Minibinder variants against a bacterial nucleotidyl transferase domain protein

A helical leucine, next to a glutamate and close to a β-strand available for backbone pairing, marks this site on the target, a bacterial polymerase nucleotidyl transferase domain-containing protein.

Target sequence: MPMNLQKNIREFVELLLSRKVEFLLVGGYALAFHGAARFTEDIDFLVLVSPENAAKLADLIEDFGFGELGLSKEDFLDPDQVIQLGRAPHRIDLLTGISGVGWDEAWASRIEVEFDGFLIPVIGKAALEANKQATGRPQDLADLARLRKQP

Starting binder, 93 residues: GFDNLRITRDGVTFDVSAVQAQGLTELDDLVEAIISQLATEDSEVDAELEEFISARTGRPMAILYLTVDDHEYRFVIDRSDGLQIVAILRRKL

Here is the predicted structure of the unmutated complex.
């Protein structure tokens, strides 16, 4: 770390920020910012479920070049949705929910990280630990163990 | 990635990279490969395939609507140059 953002991911992050999408970086990239890095191929974003945010996301995805996918704001209003976009070698995951922690709590405890020219909102350590604990798969528990070793 | 599709307590993970590496050229073969990764012999499976030409891009496309047990999937497939899964939507029913 720092882990430089792949070109397509950087462009996506720029759009998220410039269009004021409400999101949090979670998953493997978030682990890296908390000192518990491991290899990950995908970047994961938790997004707020709201009519305004859903509309921004639908427009953003169309403008990013995924217009042929037929995604709509309705897809972002479902609180149990996972959307994986796989046009480039690196995939982008958009999540409307994660186990163990709700949006309000995750947002309130977020950290802001300057990285690669951006100020990125990242899930806080305690919320990420709660997420990994609740998910509970072997990799998640390994992630949790590494997180707990960090100051 | 599929780390987020593995968040479910009892969900079957889908490995997009493994399926794409097979280089499948027939849509039915791709559908079979997808179902094979997600379903067991005891699974309730409902599959519907829609083929179309994107009005926006002119690209030949397909959408696989798939229900396996308590999960609903939508696989968006670009058929322009071979078969490529370009989006996966998953929700728990």
């Amino acid at each position: 770390m720092p882990m430089n953002l792949q070109k397509n991911i950087r462009e996506f992050v720029e759009l998220l920020l410039s269009r004021k999408v409400e999101f949090l970086l979670v998953g493997g990239y978030a682990l890296a910012f908390h000192g518990a890095a491991r290899f990950t191929e995908d970047i994961d974003f938790l997004v707020l479920v709201s009519p305004e945010n859903a509309a921004k996301l639908a427009d953003l995805i169309e403008d990013f070049g995924f217009g042929e996918l037929g995604l709509s704001k309705e897809d972002f209003l479902d609180p149990d949705q996972v959307i994986q976009l796989g046009r480039a070698p690196h995939r982008i995951d958009l999540l409307t929910g994660i186990s163990g922690v709700g949006w309000d709590e995750a947002w309130a405890s977020r950290i802001e990280v300057e990285f690669d020219g951006f100020l990125i909102p990242v899930i806080g350590k305690a919320a990420l630990e709660a997420n990994k604990q609740a998910t509970g798969r072997p990799q998640d528990l390994a992630d949790l163990a590494r997180l707990r070793k960090q100051p | 990635g599929f780390d987020n599709l593995r968040i479910t307590r009892d969900g079957v993970t889908f490995d997009v990279s493994a399926v794409q590496a097979q280089g499948l050229t027939e849509l039915d073969d791709l559908v079979e490969a997808i179902i094979s990764q997600l379903a067991t012999e005891d699974s309730e499976v409902d599959a519907e395939l829609e083929e179309f030409i994107s009005a926006r891009t002119g690209r030949p496309m397909a959408i696989l609507y798939l229900t396996v047990d308590d999960h609903e999937y939508r696989f968006v497939i670009d058929r322009s140059d071979g078969l490529q899964i370009v989006a996966i939507l998953r929700r728990k029913l």

At the start, binder strand 7 pairs with the backbone of target V82, Q84 and G86, while binder V76, V86 and A87 gather around target L69. Each design makes replacements in the parent sequence, meaning the best one so far. All structures and effects here come from comparing computed models of the complex, and none is measured.

1. G1R/S17Y is predicted to be beneficial. In binder helix 1, S17 has no stable partner, whereas the longer tyrosine reaches target D42 with a hydrogen bond. R1, in strand 1, makes no lasting contact, so the tyrosine seems the likelier contributor, though it is not tested alone. Binder L5 also settles against target Q84. This design becomes the parent sequence.

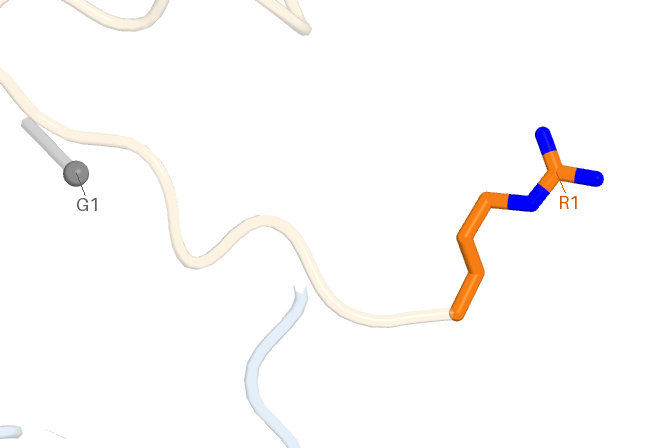
G1R, with the old binder laid onto the new pose, the old side chain gray and the new one orange; target residues, blue in close-ups, are too distant to be drawn here. Throughout, dashed lines are the polar contacts of just the one model drawn; the discussion ignores those that don't recur across predictions.

2. With Y17F/F52M/L89M/R91A, computed binding goes down. F17 lacks the hydroxyl that bonds to target D42 and rests on target A88 instead. In strand 7, A91 gives up a salt bridge to target D78, and M89 trades target D75 for Q81. M52, in strand 4, loses a faint contact with target E68. The missing polar bonds may explain the decline, but the pose also shifts. The parent sequence stays.

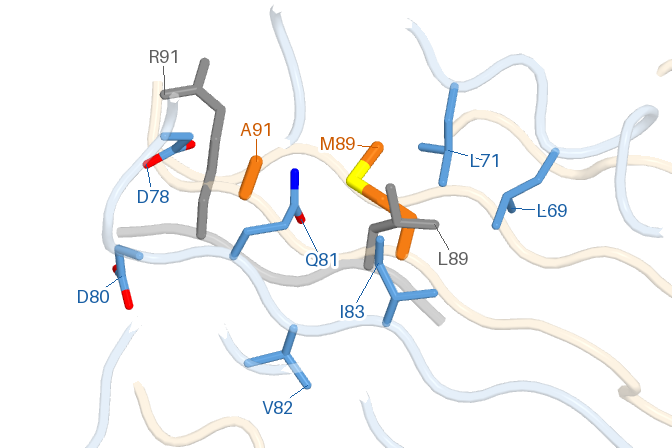
L89M/R91A beside target L71, D78, D80, Q81 and I83.

3. R59S/D78T is expected to reduce affinity. Binder R59, in strand 5, forms a salt bridge with target E68, and binder D78, in strand 6, forms one with target R87. The small neutral replacements keep neither, and the binder moves. That loss probably outweighs any relief of repulsion between binder R59 and target R87. Neither replacement is kept.

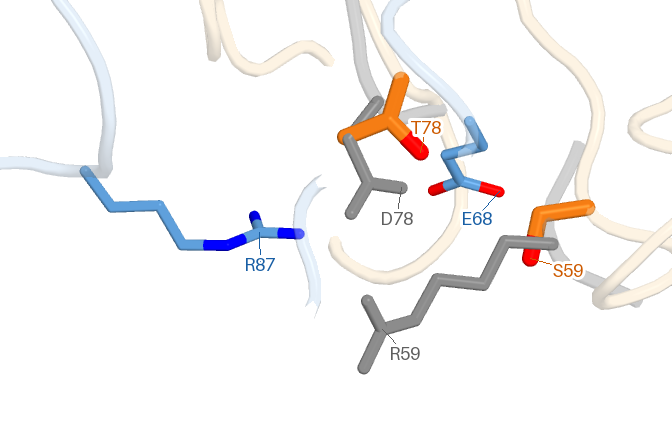
R59S/D78T with target E68 and R87.

4. For F52K/A87W, predicted affinity decreases sharply. In the parent sequence, binder F52 grazes target E68, and A87, in the pairing strand, lies against target L69. The variant cannot be placed reliably, so its contacts are unknown. Tryptophan may be too bulky for the alanine's space, although the lysine could share the blame. Both are dropped.

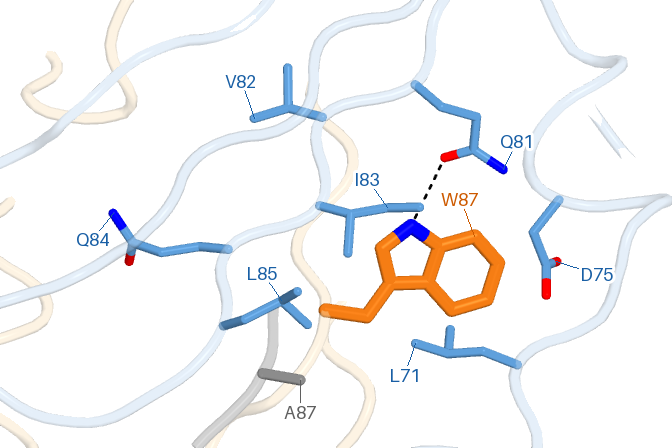
A87W with target L71, D75 and Q81 through L85.

5. R9Y/I88Q is predicted to be deleterious. In strand 2, R9 forms a salt bridge with target D80 and a hydrogen bond to the backbone of target G97, and tyrosine offers no stable contact in return. Binder Q88 keeps the backbone pairing with target Q84 and adds a side-chain hydrogen bond. The pose shifts, and the added bond apparently does not cover the losses. The parent sequence is unchanged.

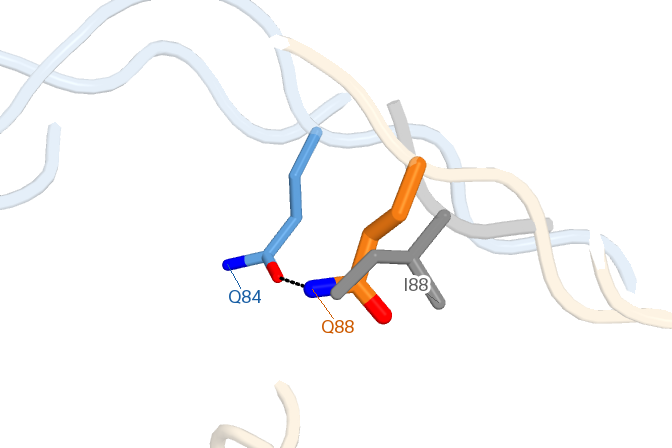
I88Q next to target Q84.

6. R9V/Y17D/V76L/R90A is expected to enhance affinity greatly. V9 exchanges the arginine's polar contacts for a nonpolar one with target V82. A90 drops its side-chain contact with that same valine but keeps the backbone pairing, possibly making room for V9. D17 forms a salt bridge with target R91 despite lying near target E41, and L76, in strand 6, moves from target L69 to E68. In the shifted pose, binder F52 and S54 also engage target E68. No replacement can be credited alone, and all four are carried forward.

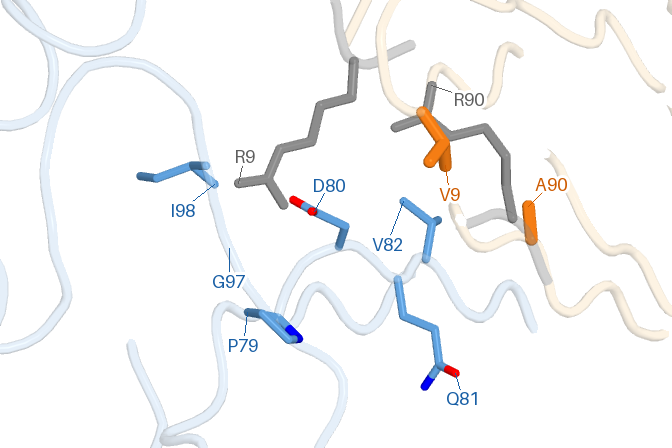
R9V/R90A with target D80, Q81, V82 and G97.

7. Computed binding goes up with R1G/L5S. Restoring glycine removes a marginal contact with target R137. In the following loop, L5 only brushes target E41 and D42, and serine is similarly loose beside target D42 and R91. A small polar residue may suit these charged surroundings, but the contacts do not explain the gain. Both replacements enter the parent sequence.

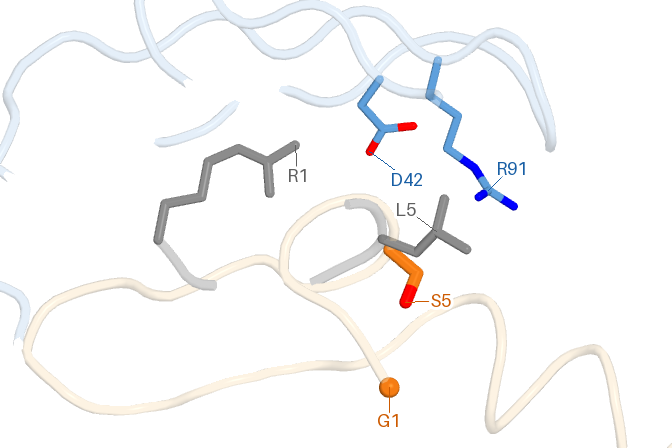
R1G/L5S near target D42 and R91, with the old binder laid onto the new pose.

8. S54R/R74Y is predicted to be strongly deleterious. In strand 6, R74 bonds to the backbone of target L69 and G70 and forms a salt bridge with target D75, whereas tyrosine merely leans on target L71. In strand 4, R54 replaces the serine's hydrogen bond to target E68 with a salt bridge, but binder L76 loses touch with that glutamate. The lost R74 network is a plausible cause, as is crowding at position 54. The design is set aside.

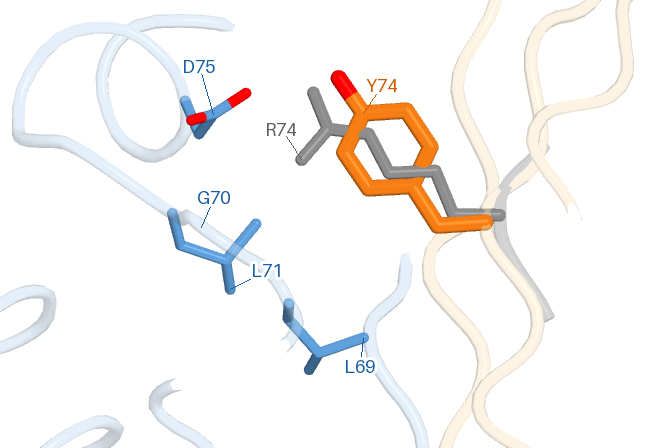
R74Y with target L69, G70, L71 and D75.

9. With R74E/A87L, computed binding goes down steeply. E74 touches target L69 but loses the arginine's polar bonds and brings negative charge to an acidic region. L87 retains the alanine's contacts with target F66 and L69 and adds target L85. The extra nonpolar contact either fails to offset the charge reversal or itself strains the fit. The parent sequence stands.

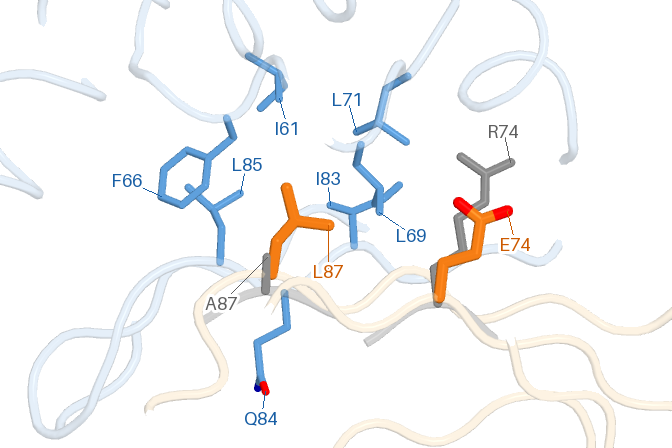
R74E/A87L among target F66, L69, L71 and L85.

10. D17Y/I85N is expected to reduce affinity substantially. Binder position 17 loses its salt bridge to target R91, and tyrosine, unlike in design 1, finds no stable partner. Position 85, in strand 7, only skims target G86 and R87 with either residue. The lost bridge may matter, and asparagine may also support the strand less well than isoleucine. Neither replacement is retained.

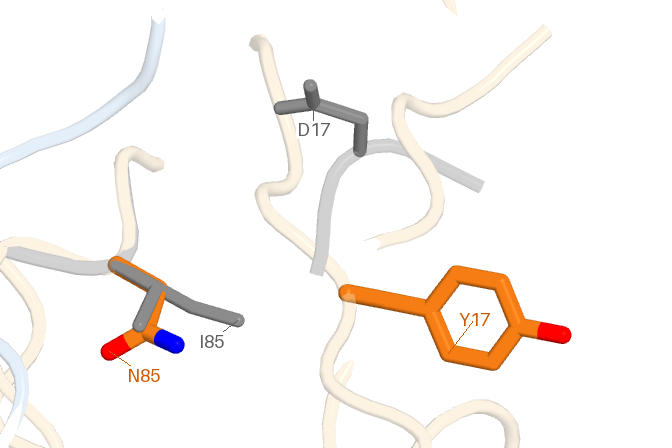
D17Y/I85N, with the old binder laid onto the new pose and no target residue near enough to draw.

11. Predicted affinity decreases markedly with D3Y/I88W. Binder D3, in strand 1, lies near the like charge of target D140, while Y3 lands on a different patch, at target E11 and D63 through G65. W88 loses the backbone pairing with target Q84, and binder L89 leaves target L71. The shifted pose suggests that the new contacts come at the expense of the central strand pairing. The design is dropped.

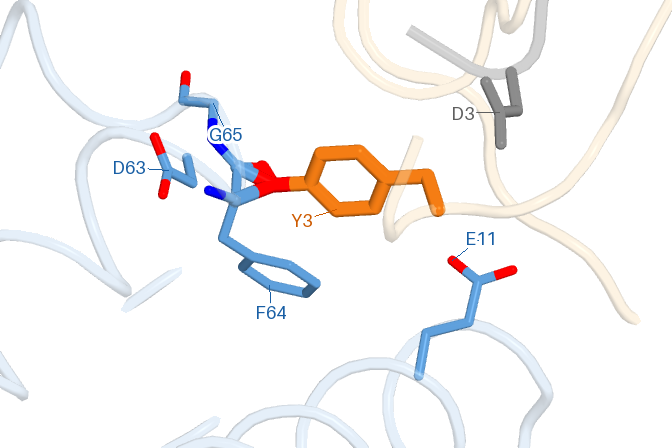
D3Y with target E11, D63, F64 and G65, the old binder laid onto the new pose.

12. F2A/L89R is expected to enhance affinity. R89 preserves the leucine's contacts with target L71 and I83, presumably through its aliphatic stem, and forms a salt bridge with target D75 as binder R74 and R91 lose theirs. In strand 1, A2 sits against target D93, whereas F2 has no stable contact in the parent sequence. Either replacement could contribute, and both are carried forward.

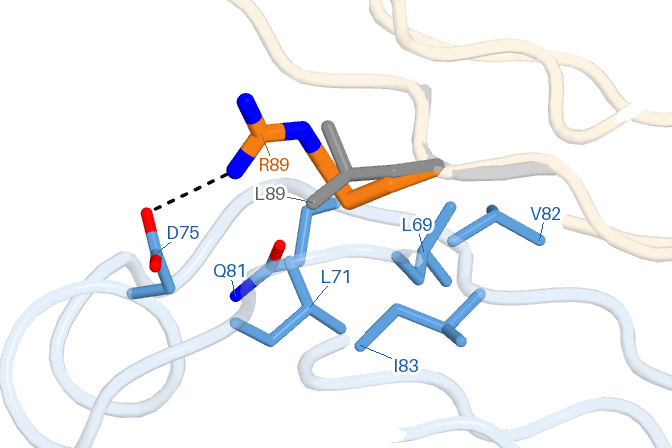
L89R with target L71, D75, Q81 and I83.

13. For S5L/V9R/E26D/I63V, computed binding goes down. R9 regains the salt bridge to target D80 but abandons target V82. L5 meets target Q84, while binder I7 loses both target V82 and Q84. V63, in strand 5, no longer reaches target L69, and loop position 26 makes no lasting contact either way. Poorer coverage of target V82 is a reasonable explanation, consistent with design 6. The parent sequence stays.

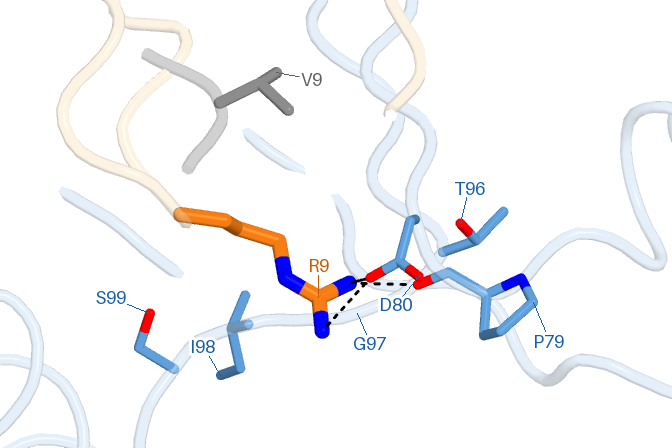
V9R near target P79, D80 and G97, with the old binder laid onto the new pose.

14. S54Y/I88L is predicted to be highly deleterious. Y54 lies against target E68 without the serine's hydrogen bond, and nearby binder R56 loses its hold on target G65. L88 maintains the backbone pairing with target Q84 and adds side-chain contact. Design 8 also enlarges position 54 and disturbs R56, which points to bulk there without clearing L88. Both replacements are discarded.

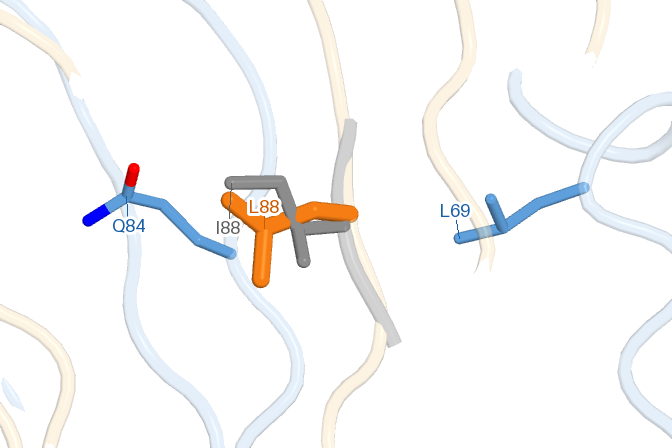
I88L with target L69 and Q84.

15. S5G/L24I/F52M/T57S is predicted to be neutral. G5 gains a backbone hydrogen bond to target D42, while M52 loses the phenylalanine's contact with target E68. Binder loop positions 24 and 57 have no stable partners before or after. The gain and loss may cancel, or both may be minor. The parent sequence is retained.

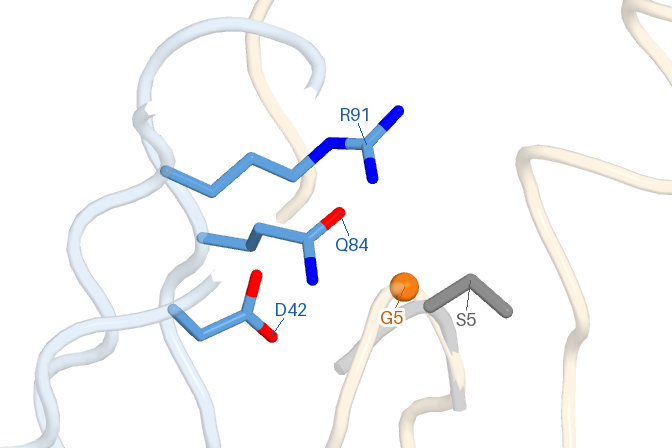
S5G with target D42, Q84 and R91.

16. D10N/I63L leaves predicted affinity about the same. Binder position 10, in a loop, does not engage the target with either residue. L63 touches target L69 as isoleucine does, so this conservative replacement appears to do the same job. Neither is carried forward.

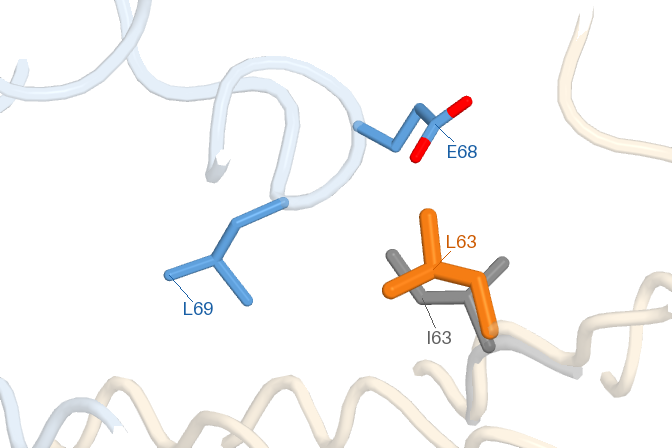
I63L beside target E68 and L69.

17. With G1M/S5G/I63V/R89M, computed binding holds roughly level. M1 reaches target I98, and G5 again bonds to target D42. V63 loses target L69, while M89 keeps target L71 and I83 and adds Q81 but forfeits the salt bridge to target D75. Gains near the binder's N-terminus may balance these losses. The parent sequence remains in place.

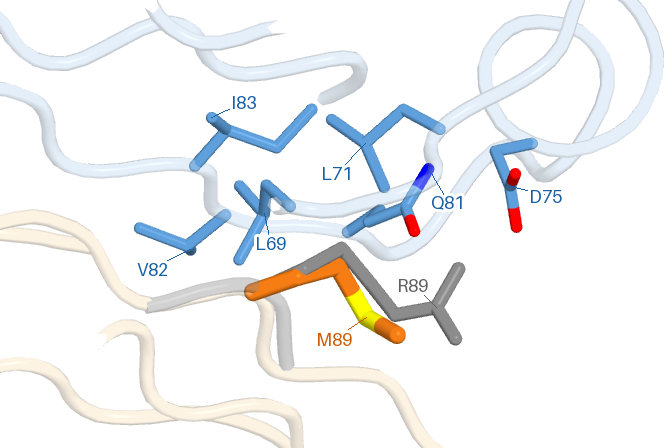
R89M with target L71, D75, Q81 and I83.

Design 12 is the best overall, with a confidently modelled interface and much higher predicted affinity than the start. Its net replacements are F2A/L5S/R9V/S17D/V76L/L89R/R90A.

Final sequence: GADNSRITVDGVTFDVDAVQAQGLTELDDLVEAIISQLATEDSEVDAELEEFISARTGRPMAILYLTVDDHEYRFLIDRSDGLQIVAIRARKL

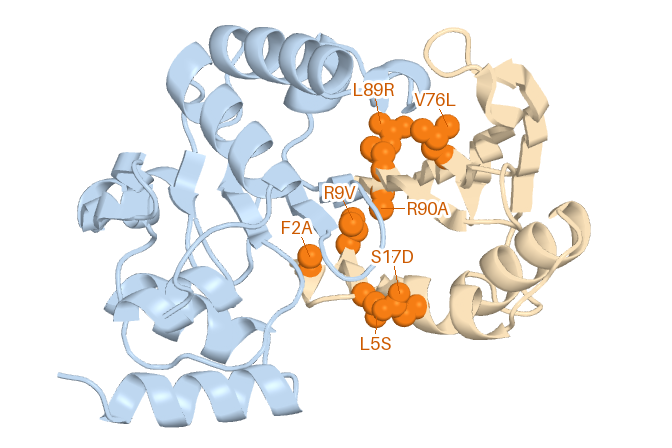
The final complex, with the target pale blue, the binder pale orange and side chains that differ from the start as orange spheres.

The predictions favor a binder built around strand pairing, with binder V86, I88, A90 and K92 bonded to the backbone of target G86, Q84, V82 and D80, respectively. Modest nonpolar side chains flank this pairing: binder A87 against target F66 and L69, isoleucine or leucine at 63 against target L69, and binder I7 and V9 over target V82. Position 89 needs an aliphatic stretch for target L71 and I83. Arginine supplies it and also pairs with target D75, though methionine is tolerated in one combination.

Around this core, the models favor binder R74 for the backbone of target L69 and G70, a small hydrogen-bonding serine at 54 for target E68, aspartate at 17 for target R91, and arginine at 91 for target D78. They argue against bulky residues at binder positions 54 and 87, replacing R74 or I88, and giving up V9 or D17. Because every design combines replacements, these preferences for single positions remain inferences.